Recognition of small archaeal modifier protein 3 by a helical minibinder

Small archaeal modifier protein 3 is a ubiquitin-like protein of archaea. The site studied here was a largely hydrophobic patch of its strands, bordered by loops and helical segments, and the binder was a helical protein of 69 residues. All structures were computed, and the effect of each edit was inferred from the predicted interface, with nothing measured.

Target sequence: MIVVRFFASFRDIVGRKEMDVEYRYGMTVGELLHDLCSASEPLNKACFEDGKLRDYVKLLVNGHNIEFLDGLETVLKDGDVVAVFPPVAGG

Starting binder sequence: SLEAQRRTVAAARELIEWMEEQLGMPLKGAFERWLRNNDPADPDLERKFFDFVNRLDLAHLERKRREAQ

Predicted complex (target, then binder):
Amino acid sequence: MIVVRFFASFRDIVGRKEMDVEYRYGMTVGELLHDLCSASEPLNKACFEDGKLRDYVKLLVNGHNIEFLDGLETVLKDGDVVAVFPPVAGG
Amino acid sequence: SLEAQRRTVAAARELIEWMEEQLGMPLKGAFERWLRNNDPADPDLERKFFDFVNRLDLAHLERKRREAQ
């Protein structure tokens, strides 16, 4: 299982603080985000603009910003914890 | 507004606490010191916060690299 932790307004959008997602071997952060957004149009609109991840949306894996890993191509492992953090200044 | 400022600070603190749990190192003290040196009404606060977070993350990664040698 992958644990997804939602912060700030994303928690309100999804209606929960955390959720478990089934781990698939070779799964990337980008694929995880796509799956989450496919299940929630409001989350999709909050994360993407014109098919691009919004600049202020932050993703961390096990406490590390994916910018210091492989970005959206970061490969997840079973038991990883992924944080999704929205632009807070926007409300 | 003061309400928006409070929500921003609360969200930042929560992320720091989660990072502390994930990384196994004390980060809360550094965050509280950073917070005292920054204005909650600063329109750039969120950007400055993530600059600060990125410095903590990089420092941890460098420490782990040294420990593995």

The binder's first helix lay across target Phe7, Leu60 and Phe85. Its third helix ran from the target loop containing Val88, past Lys58, to His64, Asn65 and Phe68. Each design was made from, and compared with, the best one so far, called the incumbent.

The first design carried Met19Ser in the first helix, where the methionine had rested against target Leu60. The predicted direction for binding was sharply downward. The variant could not be placed on the target with confidence, so no contacts could be assigned to the serine. A small polar side chain probably could not replace the hydrophobic cover that methionine gave Leu60. The starting design remained the incumbent.

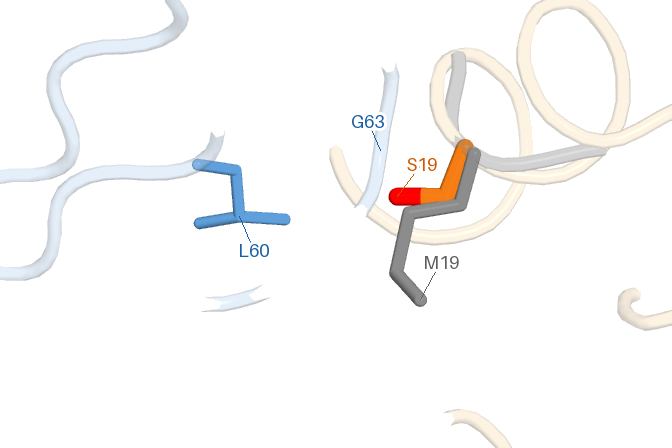
Binder edit Met19Ser, with the old side chain in gray, the new one in orange, and target Leu60 and Gly63 in blue. The close-ups each come from a single predicted structure, whose polar contacts are dashed; a bond that most other predictions lack is treated as absent in the text.

The second design combined Ala11Arg and Leu58Val. Binder Ala11 had touched target Phe85, and binder Leu58 had touched target Phe68. With these edits, modelled binding suffered greatly, and both were dropped. The arginine lay against target Ala8 instead of Phe85, while the valine still reached Phe68. A long, charged side chain may have been a poor fit beside the aromatic ring, but the effects of the two edits could not be separated.

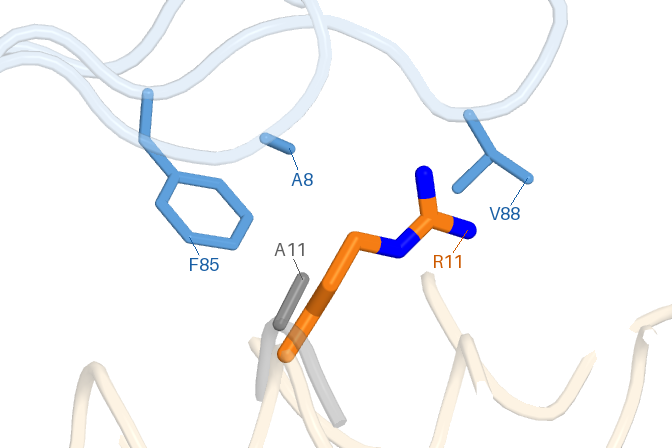
Binder edit Ala11Arg with target Ala8, Phe85 and Val88.

Next came Glu46Trp in the third helix. The glutamate had lain against target Pro87 and Val88 and made hydrogen bonds to the backbone of Val88 and Ala89. Incorporating tryptophan was predicted to leave affinity about the same. The indole met target Phe85 and Val88, but the hydrogen bonds disappeared and binder Thr8 lost its contact with Val88. New nonpolar contact may have roughly balanced these losses. The incumbent kept its glutamate.

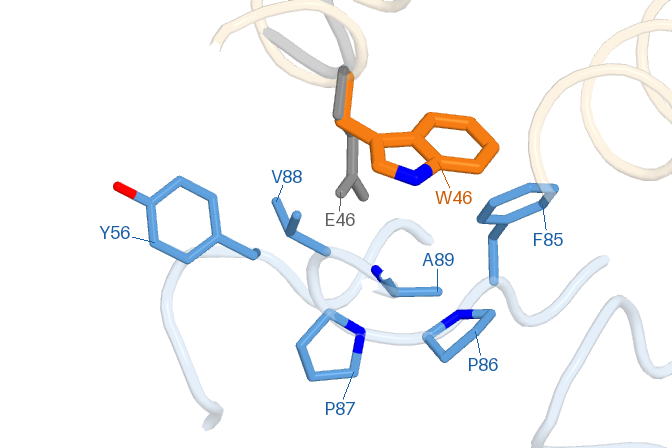
Binder edit Glu46Trp with target Tyr56, Phe85 and the loop from Pro86 to Ala89.

Farther along the third helix, Leu61Met replaced a leucine that sat against target His64 and Phe68. In this binder, the edit made little difference to computed binding and was not retained. Methionine touched the same residues, suggesting that either medium-sized hydrophobic side chain could cover these rings.

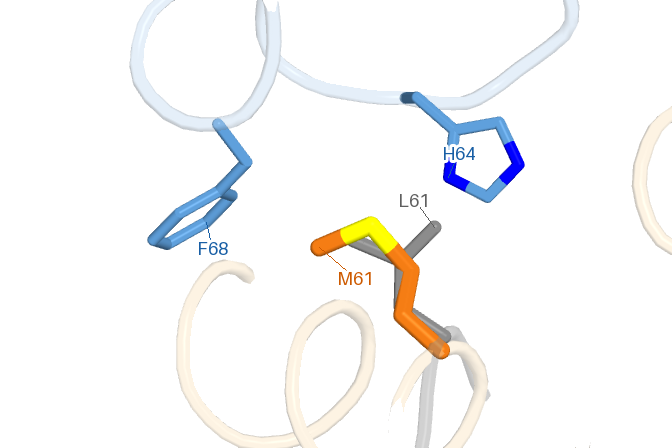
Binder edit Leu61Met with target His64 and Phe68.

The fifth design paired Leu15Ala with Glu46Ile. Binder Leu15 had spanned target Phe7 and Phe85, while binder Glu46 had held the target's Val88 loop. Predicted binding moved downward, and the incumbent stood. Alanine reached only Phe85, and isoleucine, whose side chain cannot form hydrogen bonds, merely grazed target Pro87 and Ala89. Binder Thr8 also parted from target Val88, and binder Ala11 from target Phe85. Both helices appeared to have loosened their hold, so either edit could have contributed.

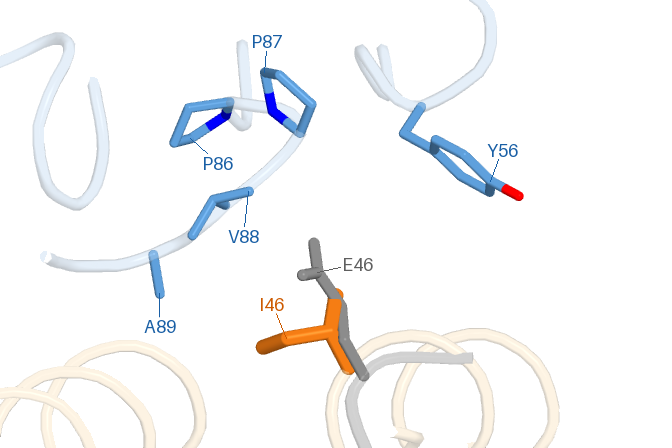
Binder edit Glu46Ile with target Tyr56 and the loop from Pro86 to Ala89.

Leu15Ile and Leu23Ile were then made together in the first helix. Binder Leu15 had contacted target Phe7 and Phe85, and binder Leu23 had contacted target Gly63 and His64. Binding was expected to suffer heavily, and neither edit was kept. Ile15 retained only Phe85, and Ile23 only Gly63. Target Phe85 also gained a contact with binder Trp18 and lost one with binder Ala11. Isoleucine has the volume of leucine but branches nearer the backbone and favors a helix somewhat less. Shape therefore seemed to matter at one or both positions, even with hydrophobicity preserved.

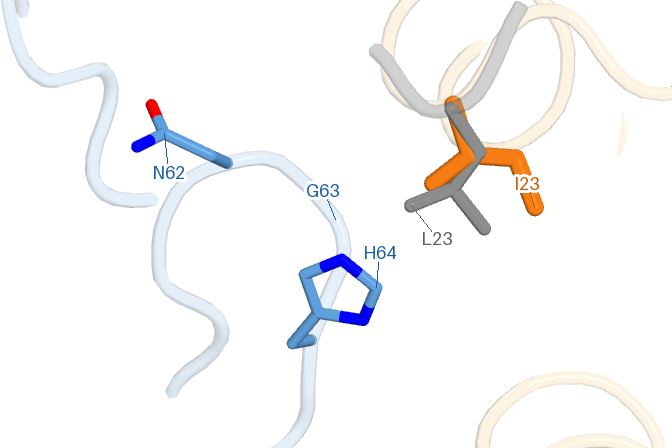
Binder edit Leu23Ile with target Asn62, Gly63 and His64.

The seventh design carried Phe50Trp in the third helix, where the phenylalanine had lain against target Lys58 and Phe85. Incorporating this edit was predicted to boost affinity greatly. Tryptophan kept both contacts and extended to target Tyr56. Binder Glu46 now touched Tyr56 as well, although it lost its hydrogen bond to the backbone of target Ala89. The larger ring probably covered more of the surface formed by the target's aromatic residues and the aliphatic stem of its lysine. This design became the incumbent.

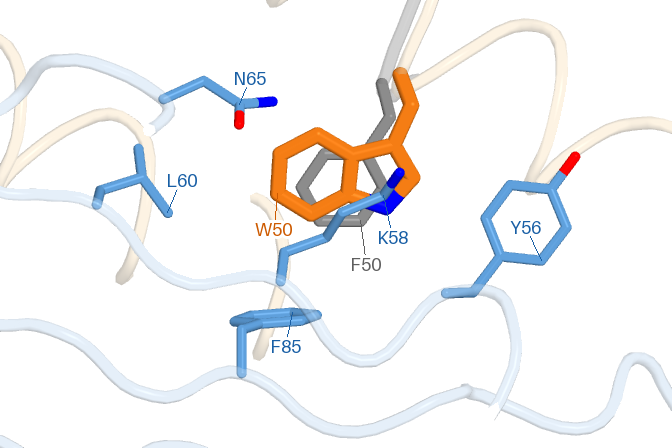
Binder edit Phe50Trp with target Tyr56, Lys58, Leu60, Asn65 and Phe85.

Trp18Phe altered a residue of the first helix that spread over target Arg5, Phe7, Leu60, Gly63, Val81 and Ala83. In this binder, the edit reduced modelled binding and was set aside. Phenylalanine kept all those partners except Gly63, but binder Leu15 lost target Phe7, and binder Glu46 and Trp50 both lost target Tyr56. There were gains too: binder Thr8 formed a hydrogen bond to the backbone of target Val88, binder Glu21 formed a salt bridge with target Arg5, and binder Gln22 reached target Val81. The smaller ring may have let the binder settle differently, trading useful packing for less valuable contacts at the rim.

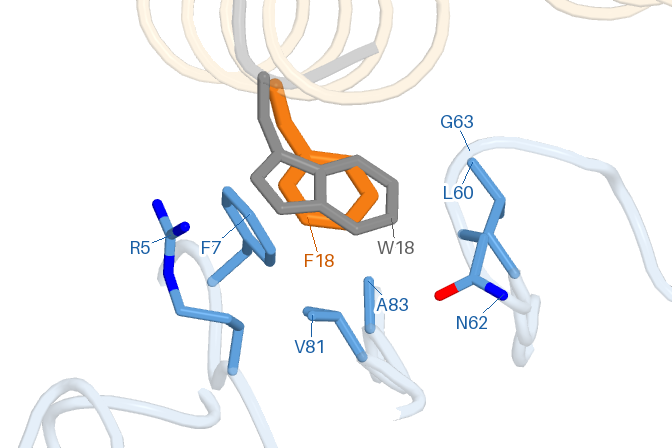
Binder edit Trp18Phe with target residues including Arg5, Phe7, Leu60, Gly63, Val81 and Ala83.

The ninth design introduced Ala12Phe in the first helix, where the alanine had only brushed target Phe85. The predicted direction for binding was upward. The new ring rested on both target Phe85 and Val88, apparently filling a hydrophobic space that a methyl group had left open. The design became the incumbent, carrying Phe12 alongside Trp50.

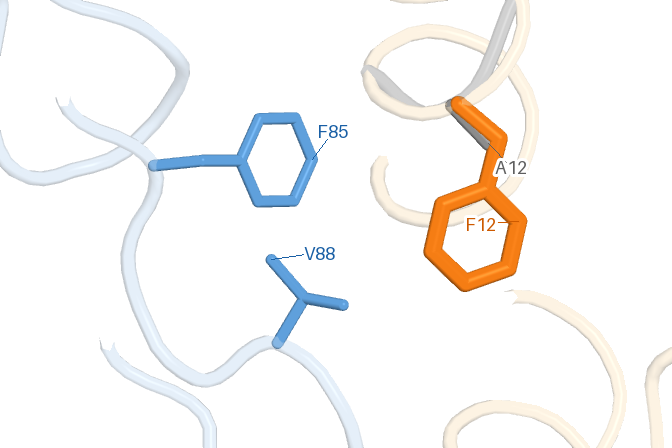
Binder edit Ala12Phe with target Phe85 and Val88.

Glu14Asp shortened a side chain of the first helix that, in the incumbent, formed salt bridges with target Arg5 and Arg11 and leaned on target Phe7. Computed binding was essentially unaffected, and the glutamate stayed. Aspartate kept the contact with Phe7 and the bridge to Arg11 but lost the one to Arg5, which suggested that this ion pair added little.

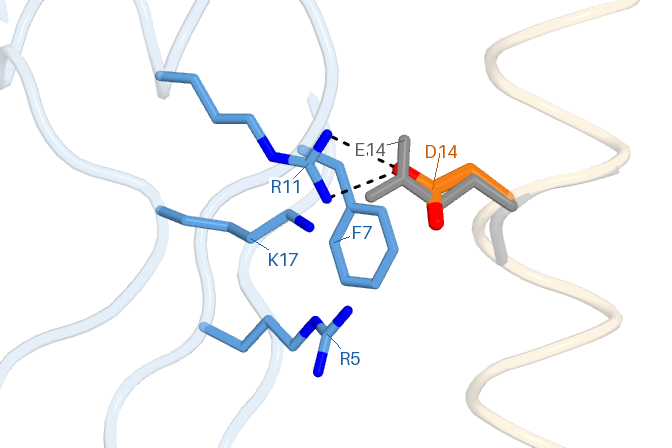
Binder edit Glu14Asp with target Arg5, Phe7, Arg11 and Lys17.

At the same position, Glu14Leu put a nonpolar side chain in place of the glutamate that engaged those arginines and Phe7. Incorporating leucine was not expected to alter affinity appreciably, and the incumbent was unchanged. Leucine touched target Phe7 and made no salt bridges. Ion pairs near the edge of an interface compete with water and often yield little net gain, which would fit the results for both aspartate and leucine.

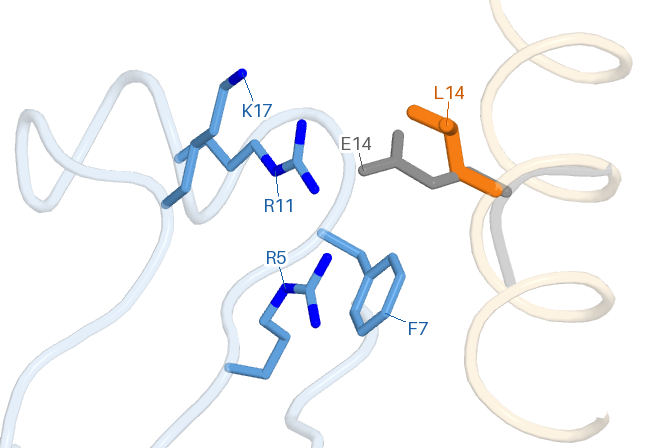
Binder edit Glu14Leu with target Arg5, Phe7, Arg11 and Lys17.

The twelfth design combined Met25Thr, in a binder loop, with Phe52Leu, in the third helix. Neither original residue had made lasting contact with the target. In this binder, the pair boosted predicted binding, and both edits passed into the new incumbent. The replacements did not consistently touch the target either, so the contacts did not explain the gain. An effect on the binder's own fold was possible, but neither edit could be credited alone.

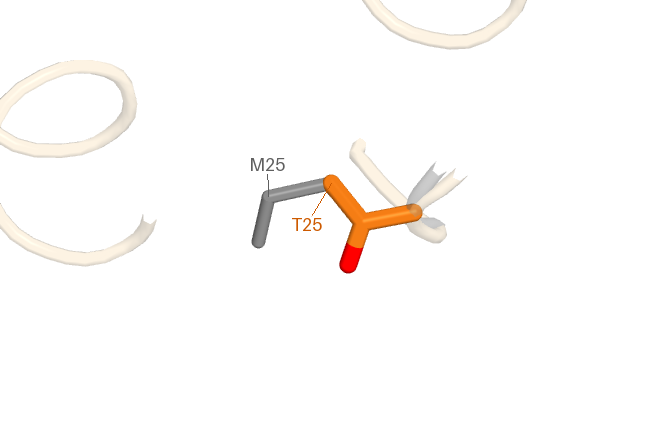
Binder edit Met25Thr, with no target residue near enough to be drawn.

Gln22Asn shortened an amide side chain of the first helix that had lain against target Asn62 and Gly63. Modelled binding showed no clear movement in either direction, and the edit was not adopted. Asparagine touched only Asn62, while binder Trp18 picked up a contact with target Val82. The glutamine's contact with Gly63 was perhaps minor, or its loss was offset.

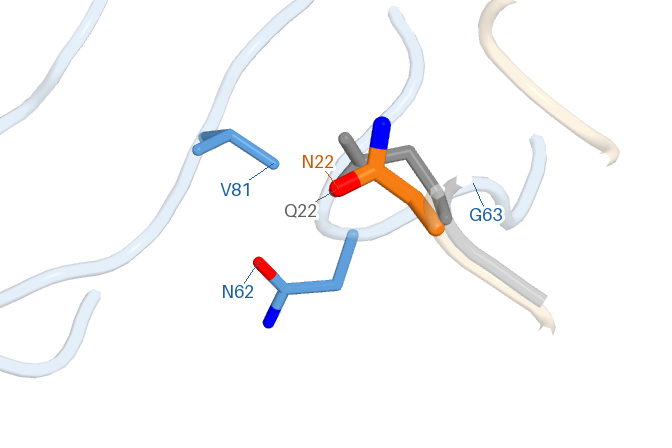
Binder edit Gln22Asn with target Asn62, Gly63 and Val81.

Glu46Trp was then made in the current incumbent, where the glutamate touched target Tyr56, Val88 and Ala89 and formed a hydrogen bond to the backbone of Val88. In this setting, predicted binding suffered, and the glutamate was kept. The new tryptophan contacted target Tyr56, Lys58 and Val88, but the hydrogen bond was gone and binder Trp50 no longer reached Tyr56. Two indoles one helical turn apart may have competed for the same surface. That would explain why the edit had been about neutral when binder position 50 held the smaller phenylalanine, although the two backgrounds differed elsewhere as well.

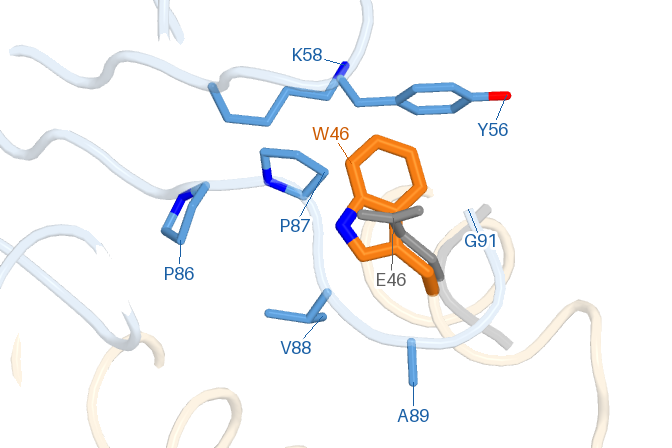
Binder edit Glu46Trp with target Tyr56, Lys58, Gly91 and the loop from Pro86 to Ala89.

The fifteenth design carried Leu23Val alone, at the leucine that rested on target Gly63 and His64. Incorporating valine was predicted to reduce affinity, and the incumbent held. Like isoleucine before it, valine kept Gly63 and lost His64. Both residues branch at the beta carbon, so the likely advantage of leucine was a branch placed far enough from the backbone to reach the histidine.

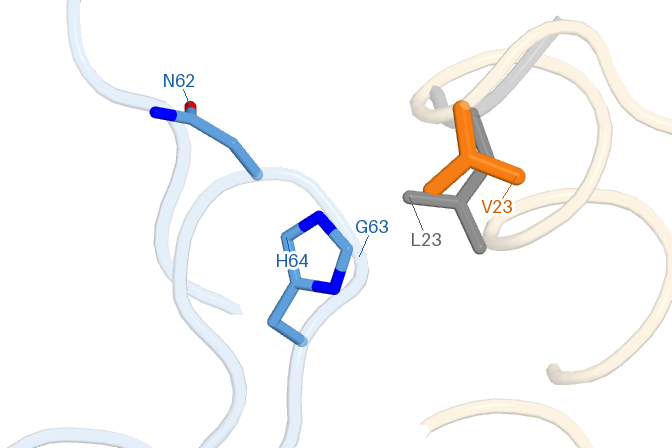
Binder edit Leu23Val with target Asn62, Gly63 and His64.

Trp34Phe changed a residue of the second helix that had no persistent contact with the target. In this binder, the edit left computed binding about where it was, and it was not carried forward. Phenylalanine likewise stayed out of the interface, and the smaller aromatic ring presumably served well enough within the binder.

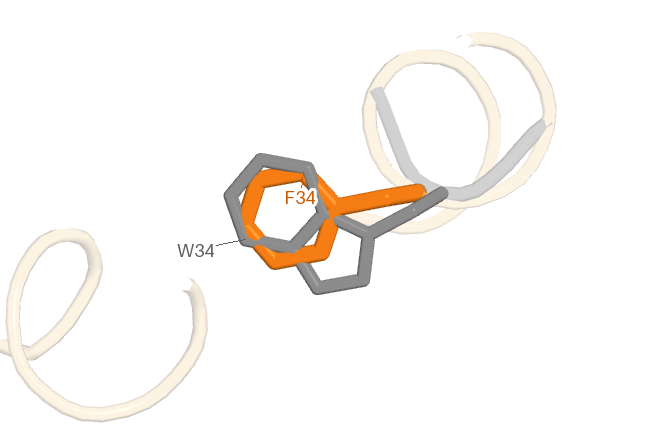
Binder edit Trp34Phe, with no target residue near enough to be drawn.

The best design overall was the twelfth, which carried Ala12Phe, Met25Thr, Phe50Trp and Phe52Leu. It was predicted to bind far better than the starting design, and its interface was modelled with confidence.

Final binder sequence: SLEAQRRTVAAFRELIEWMEEQLGTPLKGAFERWLRNNDPADPDLERKFWDLVNRLDLAHLERKRREAQ

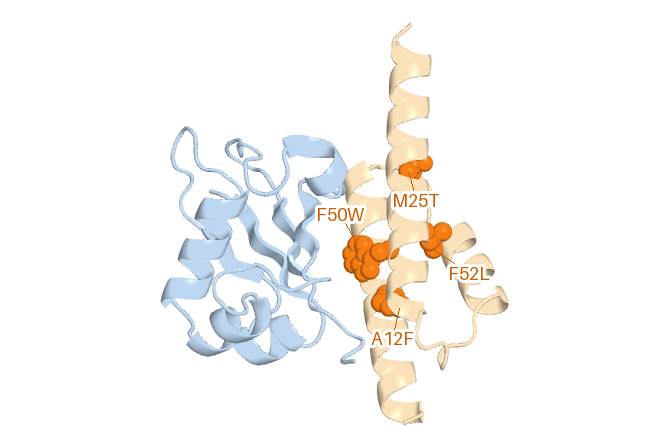
The whole final complex, with the target in pale blue, the binder in pale orange, and the side chains that differ from the start as orange spheres.

Taken together, the predictions favored large aromatic side chains over the target's strands and adjoining loops. Binder Trp18 covered the patch around target Phe7 and Leu60, binder Trp50 lay against target Tyr56, Lys58, Leu60 and Phe85, and binder Phe12 met target Phe85 and Val88. Around these rings, the favored binder residues were aliphatic ones with sufficient reach: Met19, Leu23 and, on the evidence of paired edits only, Leu15 together with a small Ala11.

At the margins, the predictions favored keeping binder Glu46 on the backbone of target Val88 once Trp50 was present. Binder Asn54 and Asp57 supplied hydrogen bonds to target Asn65 and His64, although neither was varied. Binder position 14 accepted glutamate, aspartate or leucine, position 22 either amide, and position 61 leucine or methionine. The changes to avoid, as modelled, were a smaller ring at binder position 18, a small polar residue at 19, beta branching at 23, and a second tryptophan at 46 beside Trp50.